# Side-chain preferences of a minibinder against Rubredoxin-2

The target was bacterial Rubredoxin-2: MPMFNSREEYEKWKAERDRRMKEIYKKDIRSQDLLEEAMSQIKAKKDAEKEAKTESAYSGDMYMCQGANCGYIYSSDTEDEKGGIAPGTGFEDLPDSWKCPKCGAGKGLFKNLE

The starting minibinder was: SSEEARNEFVREVLKDAAEIILEGRENGAVEEARKDFQVLARFLAKNAKDEENIELFKYLVKEYNKLIQ

Structure prediction before any mutation:
């Protein structure tokens, strides 16, 4: 369940976050550059694949580690090179011995992001 | 349309999610990024419905995971 579901709740959360970050850090951050890079890579991938779109085009397959101070997010698209997990492996298909790459928690500590 | 309005709202949240990651990278705000990205990720997981926004979200998740390791 998300922490906010309306624009008003979001804007309140964001205003408080922006105020806090401004007090801590004074550098200007160019978030547009990261999104532009992301869009460019997505377009290049689609051009190479002819946009076969066979992978899940929805985010319901994401799971977040509930370990203290962790927050690692598993998705079939994020493939776990370190654990030898093939790309496209759904969370339910992970072996029971699989552990969070960040904190080592077992699958039982992961929760679907909703 | 309400679908367009939702997709626009999701894109604004994606911009903020990207900023959160960059603040972790460039200013060392990794603990703040970890906490704040989770808030946005829960919203995005439920509300990102258009293909482009879903792909942007997935891209940011990969960058977020690199950041917090």
């Amino acid at each position: 369940m998300p922490m906010f579901n309306s624009r008003e709740e979001y804007e309140k959360w964001k205003a408080e976050r922006d105020r806090r970050m401004k007090e801590i850090y004074k550098k200007d951050i160019r978030s547009q550059d990261l999104l532009e890079e992301a869009m460019s890579q997505i377009k290049a991938k689609k051009d190479a694949e002819k946009e076969a779109k066979t992978e899940s085009a929805y985010s319901g397959d994401m799971y977040m580690c509930q370990g203290a101070n962790c927050g690692y997010i598993y998705s079939s698209d994020t493939e776990d090179e370190k654990g030898g997990i093939a790309p496209g492996t759904g969370f339910e298909d992970l072996p029971d011995s699989w552990k969070c790459p960040k904190c080592g928690a077992g699958k039982g500590l992961f929760k679907n992001l909703e | 349309s309400s679908e367009e309005a939702r997709n626009e709202f999701v894109r604004e949240v994606l911009k903020d999610a990207a900023e959160i990651i960059l603040e972790g990278r460039e200013n060392g705000a990794v603990e703040e990024a970890r906490k704040d990205f989770q808030v946005l990720a829960r919203f995005l997981a439920k509300n990102a419905k258009d293909e482009e926004n879903i792909e942007l979200f997935k891209y940011l998740v990969k960058e977020y995971n690199k950041l917090i390791q």

All complexes were modelled, and the binding outcomes drawn from them were predictions rather than measurements.

## The target's strand and aromatic patch

The first mutant, I21L/Y64F/N65L, ranked far lower than the starting design, which remained the current lead. Binder I21 had rested against target L34, while binder Y64 and N65 had hydrogen-bonded to the backbone of target G71 and I73, respectively. Neither phenylalanine nor leucine can make such side-chain bonds, a plausible cause, although the mutant could not be placed reliably on the target.

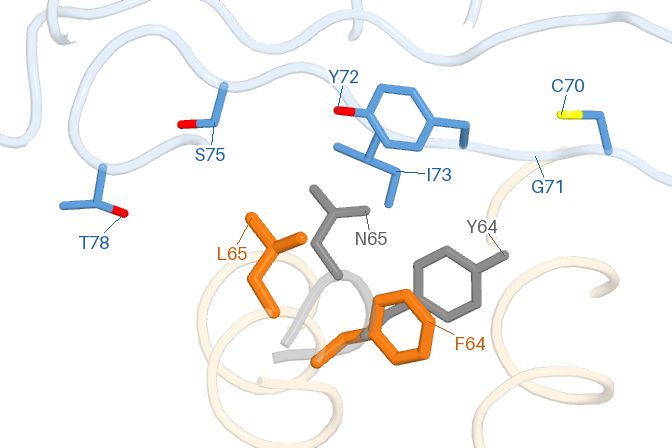
Y64F/N65L beside target G71, Y72 and I73, with old side chains in gray, new ones in orange and target residues in blue. Only one of the repeated predictions is pictured each time, with dashes for its possible hydrogen bonds; the description keeps to bonds found in a majority of the models.

V39M/F43W/Y59L left predicted affinity essentially unchanged and was not kept. Binder M39 still lay against target F4 and W13, and binder W43 added a hydrogen bond to the F4 backbone. Binder L59 lost the tyrosine's bond to target Q41, so gain and loss may have cancelled.

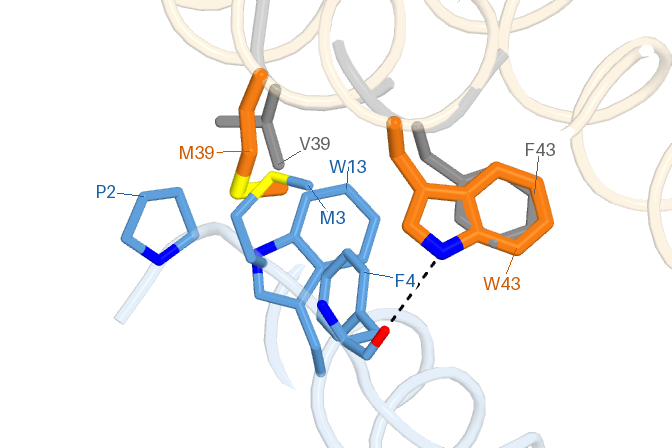
V39M/F43W with target P2, M3, F4 and W13.

F9L/E23Y/R34M was superior by the score and became the current lead. In helix 1, binder L9 still met target R7 and Y10, while binder Y23 traded a salt bridge with target R17 for contact with target M21 and Y25. In helix 2, binder M34 touched target N69 without the former hydrogen bond. An aromatic ring may have suited the largely nonpolar surface around target M21, but no swap was tested alone.

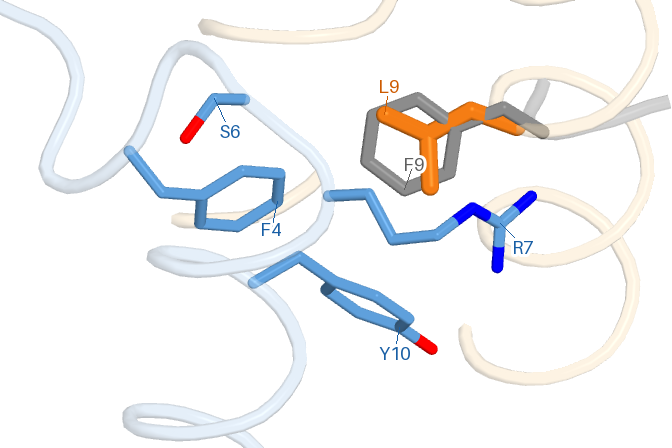
F9L with target F4, S6, R7 and Y10.

## The target's loops and strand edge

Predicted affinity decreased sharply with E19Y/N47V/Y64F. Binder Y19 spread across target Y25, I29 and S31, and binder V47 gave up only a marginal contact with target N5. Binder F64 stayed against target I73 but lacked the hydroxyl that had bonded to target G71, making this recurring swap a likely contributor.

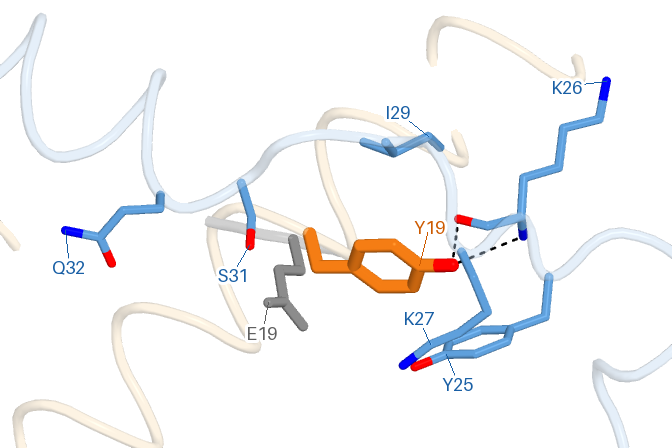
E19Y near target Y25, I29 and S31.

F37P/Y64E also ranked far below the current lead, and no dependable complex emerged. Binder F37 had only grazed target I73, but proline there probably disturbed helix 2. Glutamate at binder position 64 removed the ring that had covered target G71 and I73.

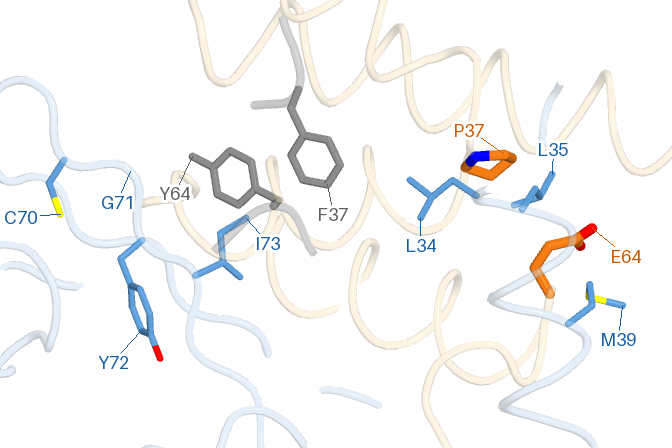
F37P/Y64E laid onto the earlier design's pose, with target L34, G71 and I73.

E26F/A29E/F57M ranked level with the current lead and was set aside. Binder F26 merely brushed target K27, and the swap at loop position 29 moved its contact from target Y25 to I24. Binder M57 met target M62 as the phenylalanine had, suggesting that either nonpolar side chain could serve.

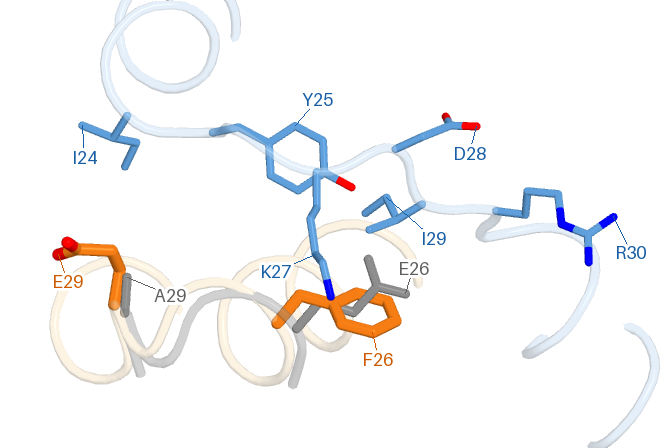
E26F/A29E beside target I24, Y25, K27 and I29.

The mutant E32K/R42K/Y64F was inferior by the score. Reversing the charge at binder position 32 removed a salt bridge with target R20, whereas binder K42 preserved contact with target P2. Binder F64 again lacked the bond to target G71, and either missing polar interaction could have mattered.

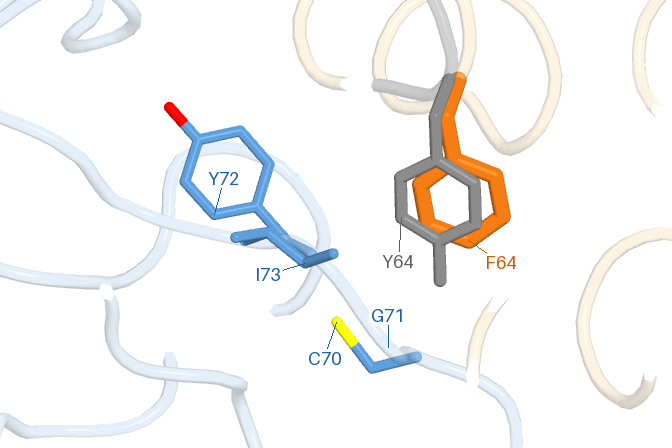
Y64F with target C70, G71, Y72 and I73.

With L22E/M34K/R42K, predicted affinity held steady, and the current lead stood. Binder E22 formed hydrogen bonds to target S31 and the target L34 backbone. Binder K34 bonded to the backbone of target N69 but approached the like-charged target K102, and binder K42 made only glancing contacts. Repulsion and the cost of taking charged groups out of water may have offset the new bonds.

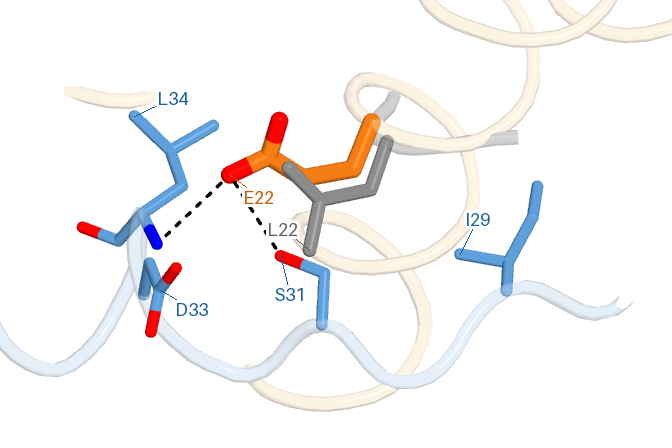
L22E among target I29, S31, D33 and L34.

## The target's helices and the binder's third helix

L14F/E19Y/D36Y increased predicted affinity, and all three swaps were carried forward. Binder Y36, in helix 2, retained contact with target W13 and R17 and reached target M21, which binder Y19 and I20 now also touched. Binder F14 remained peripheral. Fuller nonpolar packing around the methionine apparently outweighed the loss of the salt bridges from binder positions 32 and 36 to target R20. The result also suggested that E19Y had not driven the earlier decline of E19Y/N47V/Y64F.

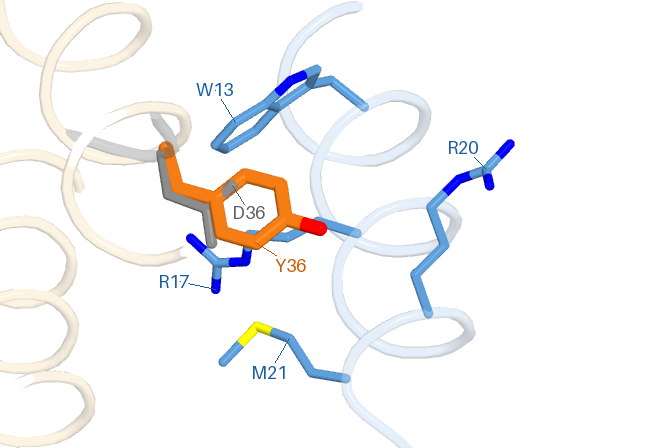
D36Y with target W13, R17, R20 and M21.

E26D/V61P/Y64P was greatly inferior by the score and gave no trustworthy binding geometry. Binder E26 had lacked a stable partner, but binder V61 had rested on target M62 and I73, beside the Y64 hydrogen bond. Proline has no amide hydrogen to sustain a helix, so these swaps probably distorted helix 3 as well as removing its contacting side chains.

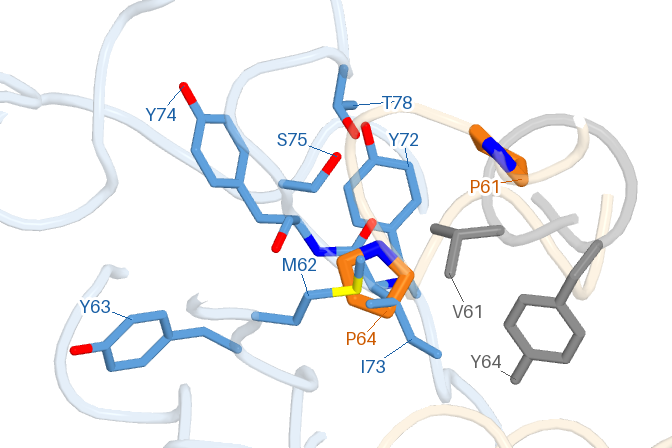
V61P/Y64P superimposed on the earlier design's pose, with target M62, Y72 and I73.

K15E/E52T ranked higher and took over as the current lead. Binder E15 lay against target L35 just as the lysine had. In helix 3, where binder E52 had scarcely reached target K46, threonine hydrogen-bonded to it and also met target M39. Its hydroxyl and methyl groups seemed suited to this mixed site, although the charge reversal at position 15 could also have contributed.

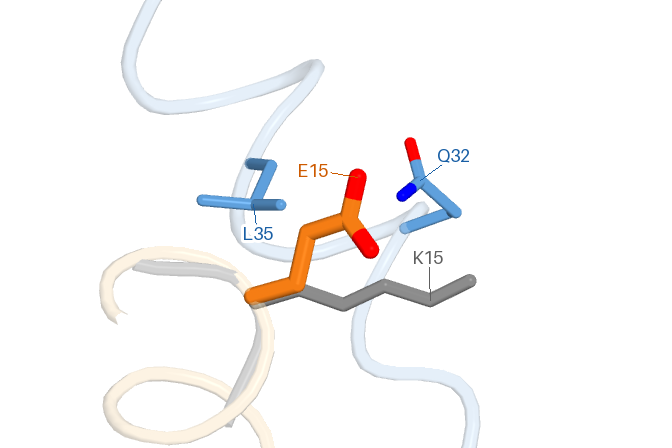
K15E beside target Q32 and L35.

A large decrease in predicted affinity followed E15R/E26T/L40M. Binder R15 still touched target L35, binder T26 skimmed target I29, and binder M40 stayed against target F4 and W13. Binder D16 lost its packing with target K14, but the contacts did not explain so large a change.

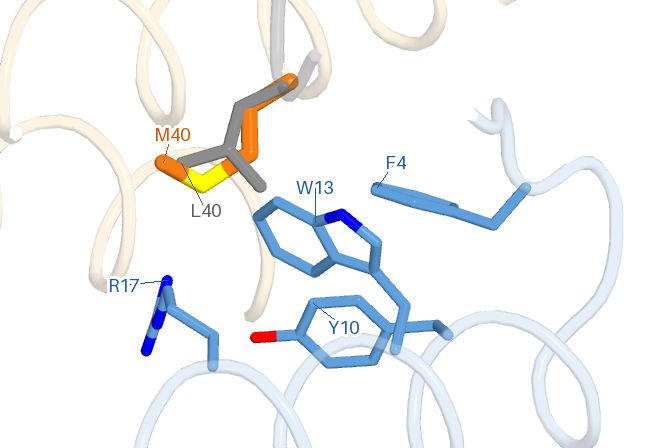
L40M among target F4, Y10, W13 and R17.

## Backbone bonds and aromatic packing

N27I/N65V ranked lower than the current lead. Binder I27 and V65 maintained contact with target Y25 and Y72, respectively, but the asparagines' hydrogen bonds to the backbone of target Y25 and I73 disappeared. Nonpolar contact seemed a poor substitute for an amide at one or both positions.

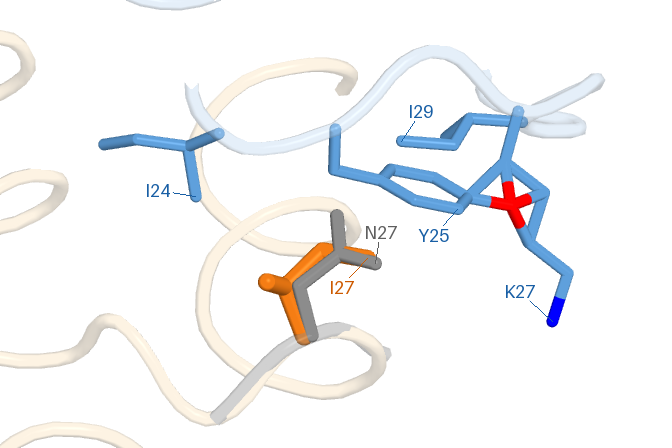
N27I near target I24, Y25, K27 and I29.

By the score, E8N/Y23F/F43R was far inferior. Binder N8 lost a faint contact with target R7, while binder F23 kept target M21 and Y25 and added I24 and I29. Binder R43 still touched target F4, but a charged group in that nonpolar patch was a plausible liability. A role for the missing hydroxyl at position 23 could not be excluded.

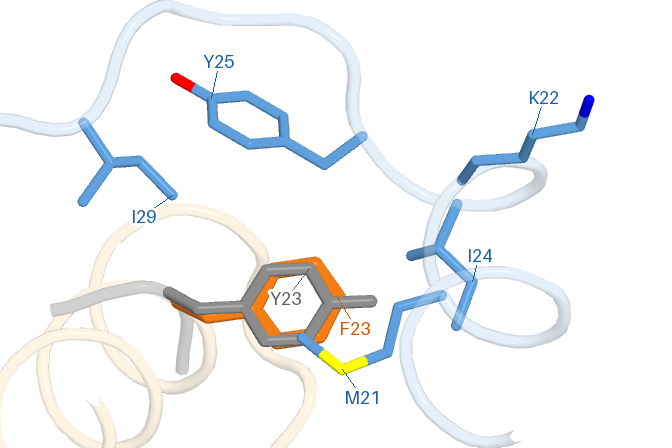
Y23F with target M21, I24, Y25 and I29.

V39S/F43L lowered predicted affinity steeply. Binder V39 had nestled against target F4 and W13, whereas the small, polar serine found no lasting partner. Binder L43 left target F4 for M3 and W13, and binder L9 and E12 lost their hold on target R7. Weaker packing around target F4 may therefore have unsettled the neighbouring interface too.

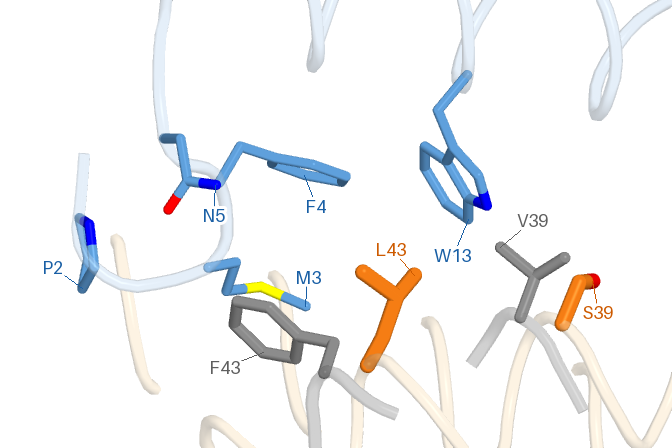
V39S/F43L beside target M3, F4 and W13.

L9M/Y19E/Y23K ranked much lower than the current lead. Binder M9 retained the leucine's partners and added target F4, but binder E19 withdrew from target M21. Binder K23 still lay along target M21 and Y25, and binder D16 lost packing with target Y10 and K14. Replacing both rings with charged side chains probably undid favourable packing around the methionine.

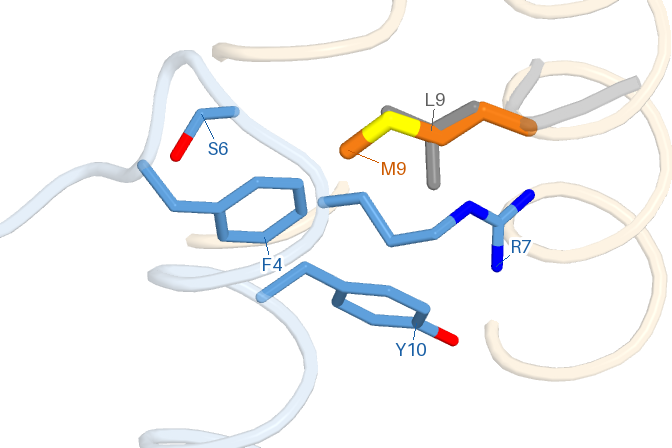
L9M with target F4, S6, R7 and Y10.

For Y64F/N65D, predicted affinity decreased greatly. Binder F64 touched target I73 but no longer bonded to G71. Binder D65, whose carboxylate cannot donate a hydrogen bond as asparagine does, lost the link to the target I73 backbone and hardly reached Y72. Together with the earlier swaps here, this pointed to a need for hydrogen-bond donors along the strand.

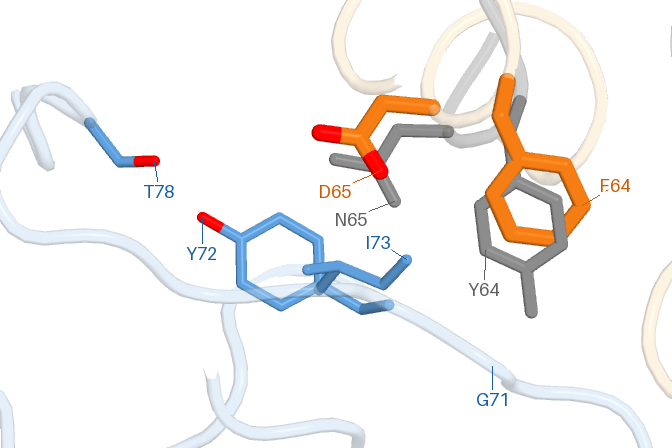
Y64F/N65D with target G71, Y72, I73 and T78.

## The interface as a whole

The best design overall carried F9L/L14F/K15E/E19Y/E23Y/R34M/D36Y/E52T and ranked far higher than the start. Its sequence was: SSEEARNELVREVFEDAAYIILYGRENGAVEEAMKYFQVLARFLAKNAKDETNIELFKYLVKEYNKLIQ

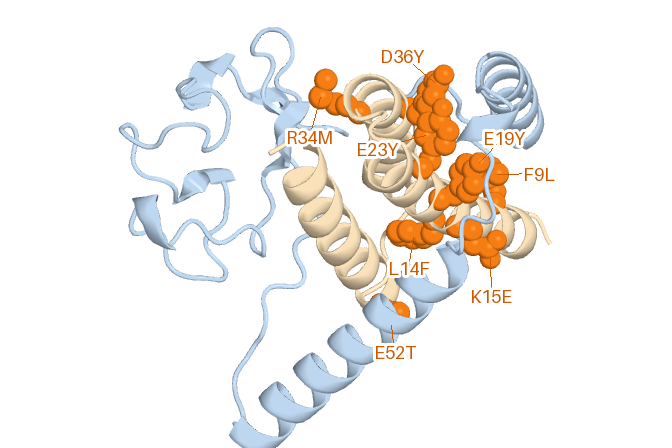
The whole final complex, with the target in pale blue, the binder in pale orange and side chains differing from the start as orange spheres.

The predictions favoured a binder that combined backbone hydrogen bonds with broad nonpolar packing. Binder Y64 and N65 bonded to the target strand at G71 and I73, supported by binder V61, while binder N27 bonded to target Y25. Hydrophobic side chains at binder positions 39, 40 and 43 covered the patch formed by target F4 and W13, and tyrosines at 19, 23 and 36 gathered around target M21. Binder T52, favoured together with E15, offered a small, partly polar side chain to target M39 and K46.

Because swaps always came in groups, preferences at single positions remained inferences. The predictions argued against prolines within the binder helices, against losing the hydroxyl at 64 or the amide at 65, and against a small polar residue at 39 or charged residues at 19, 23 and 43. Added hydrogen bonds did not always raise the rank, and salt bridges could be given up where aromatic packing took their place.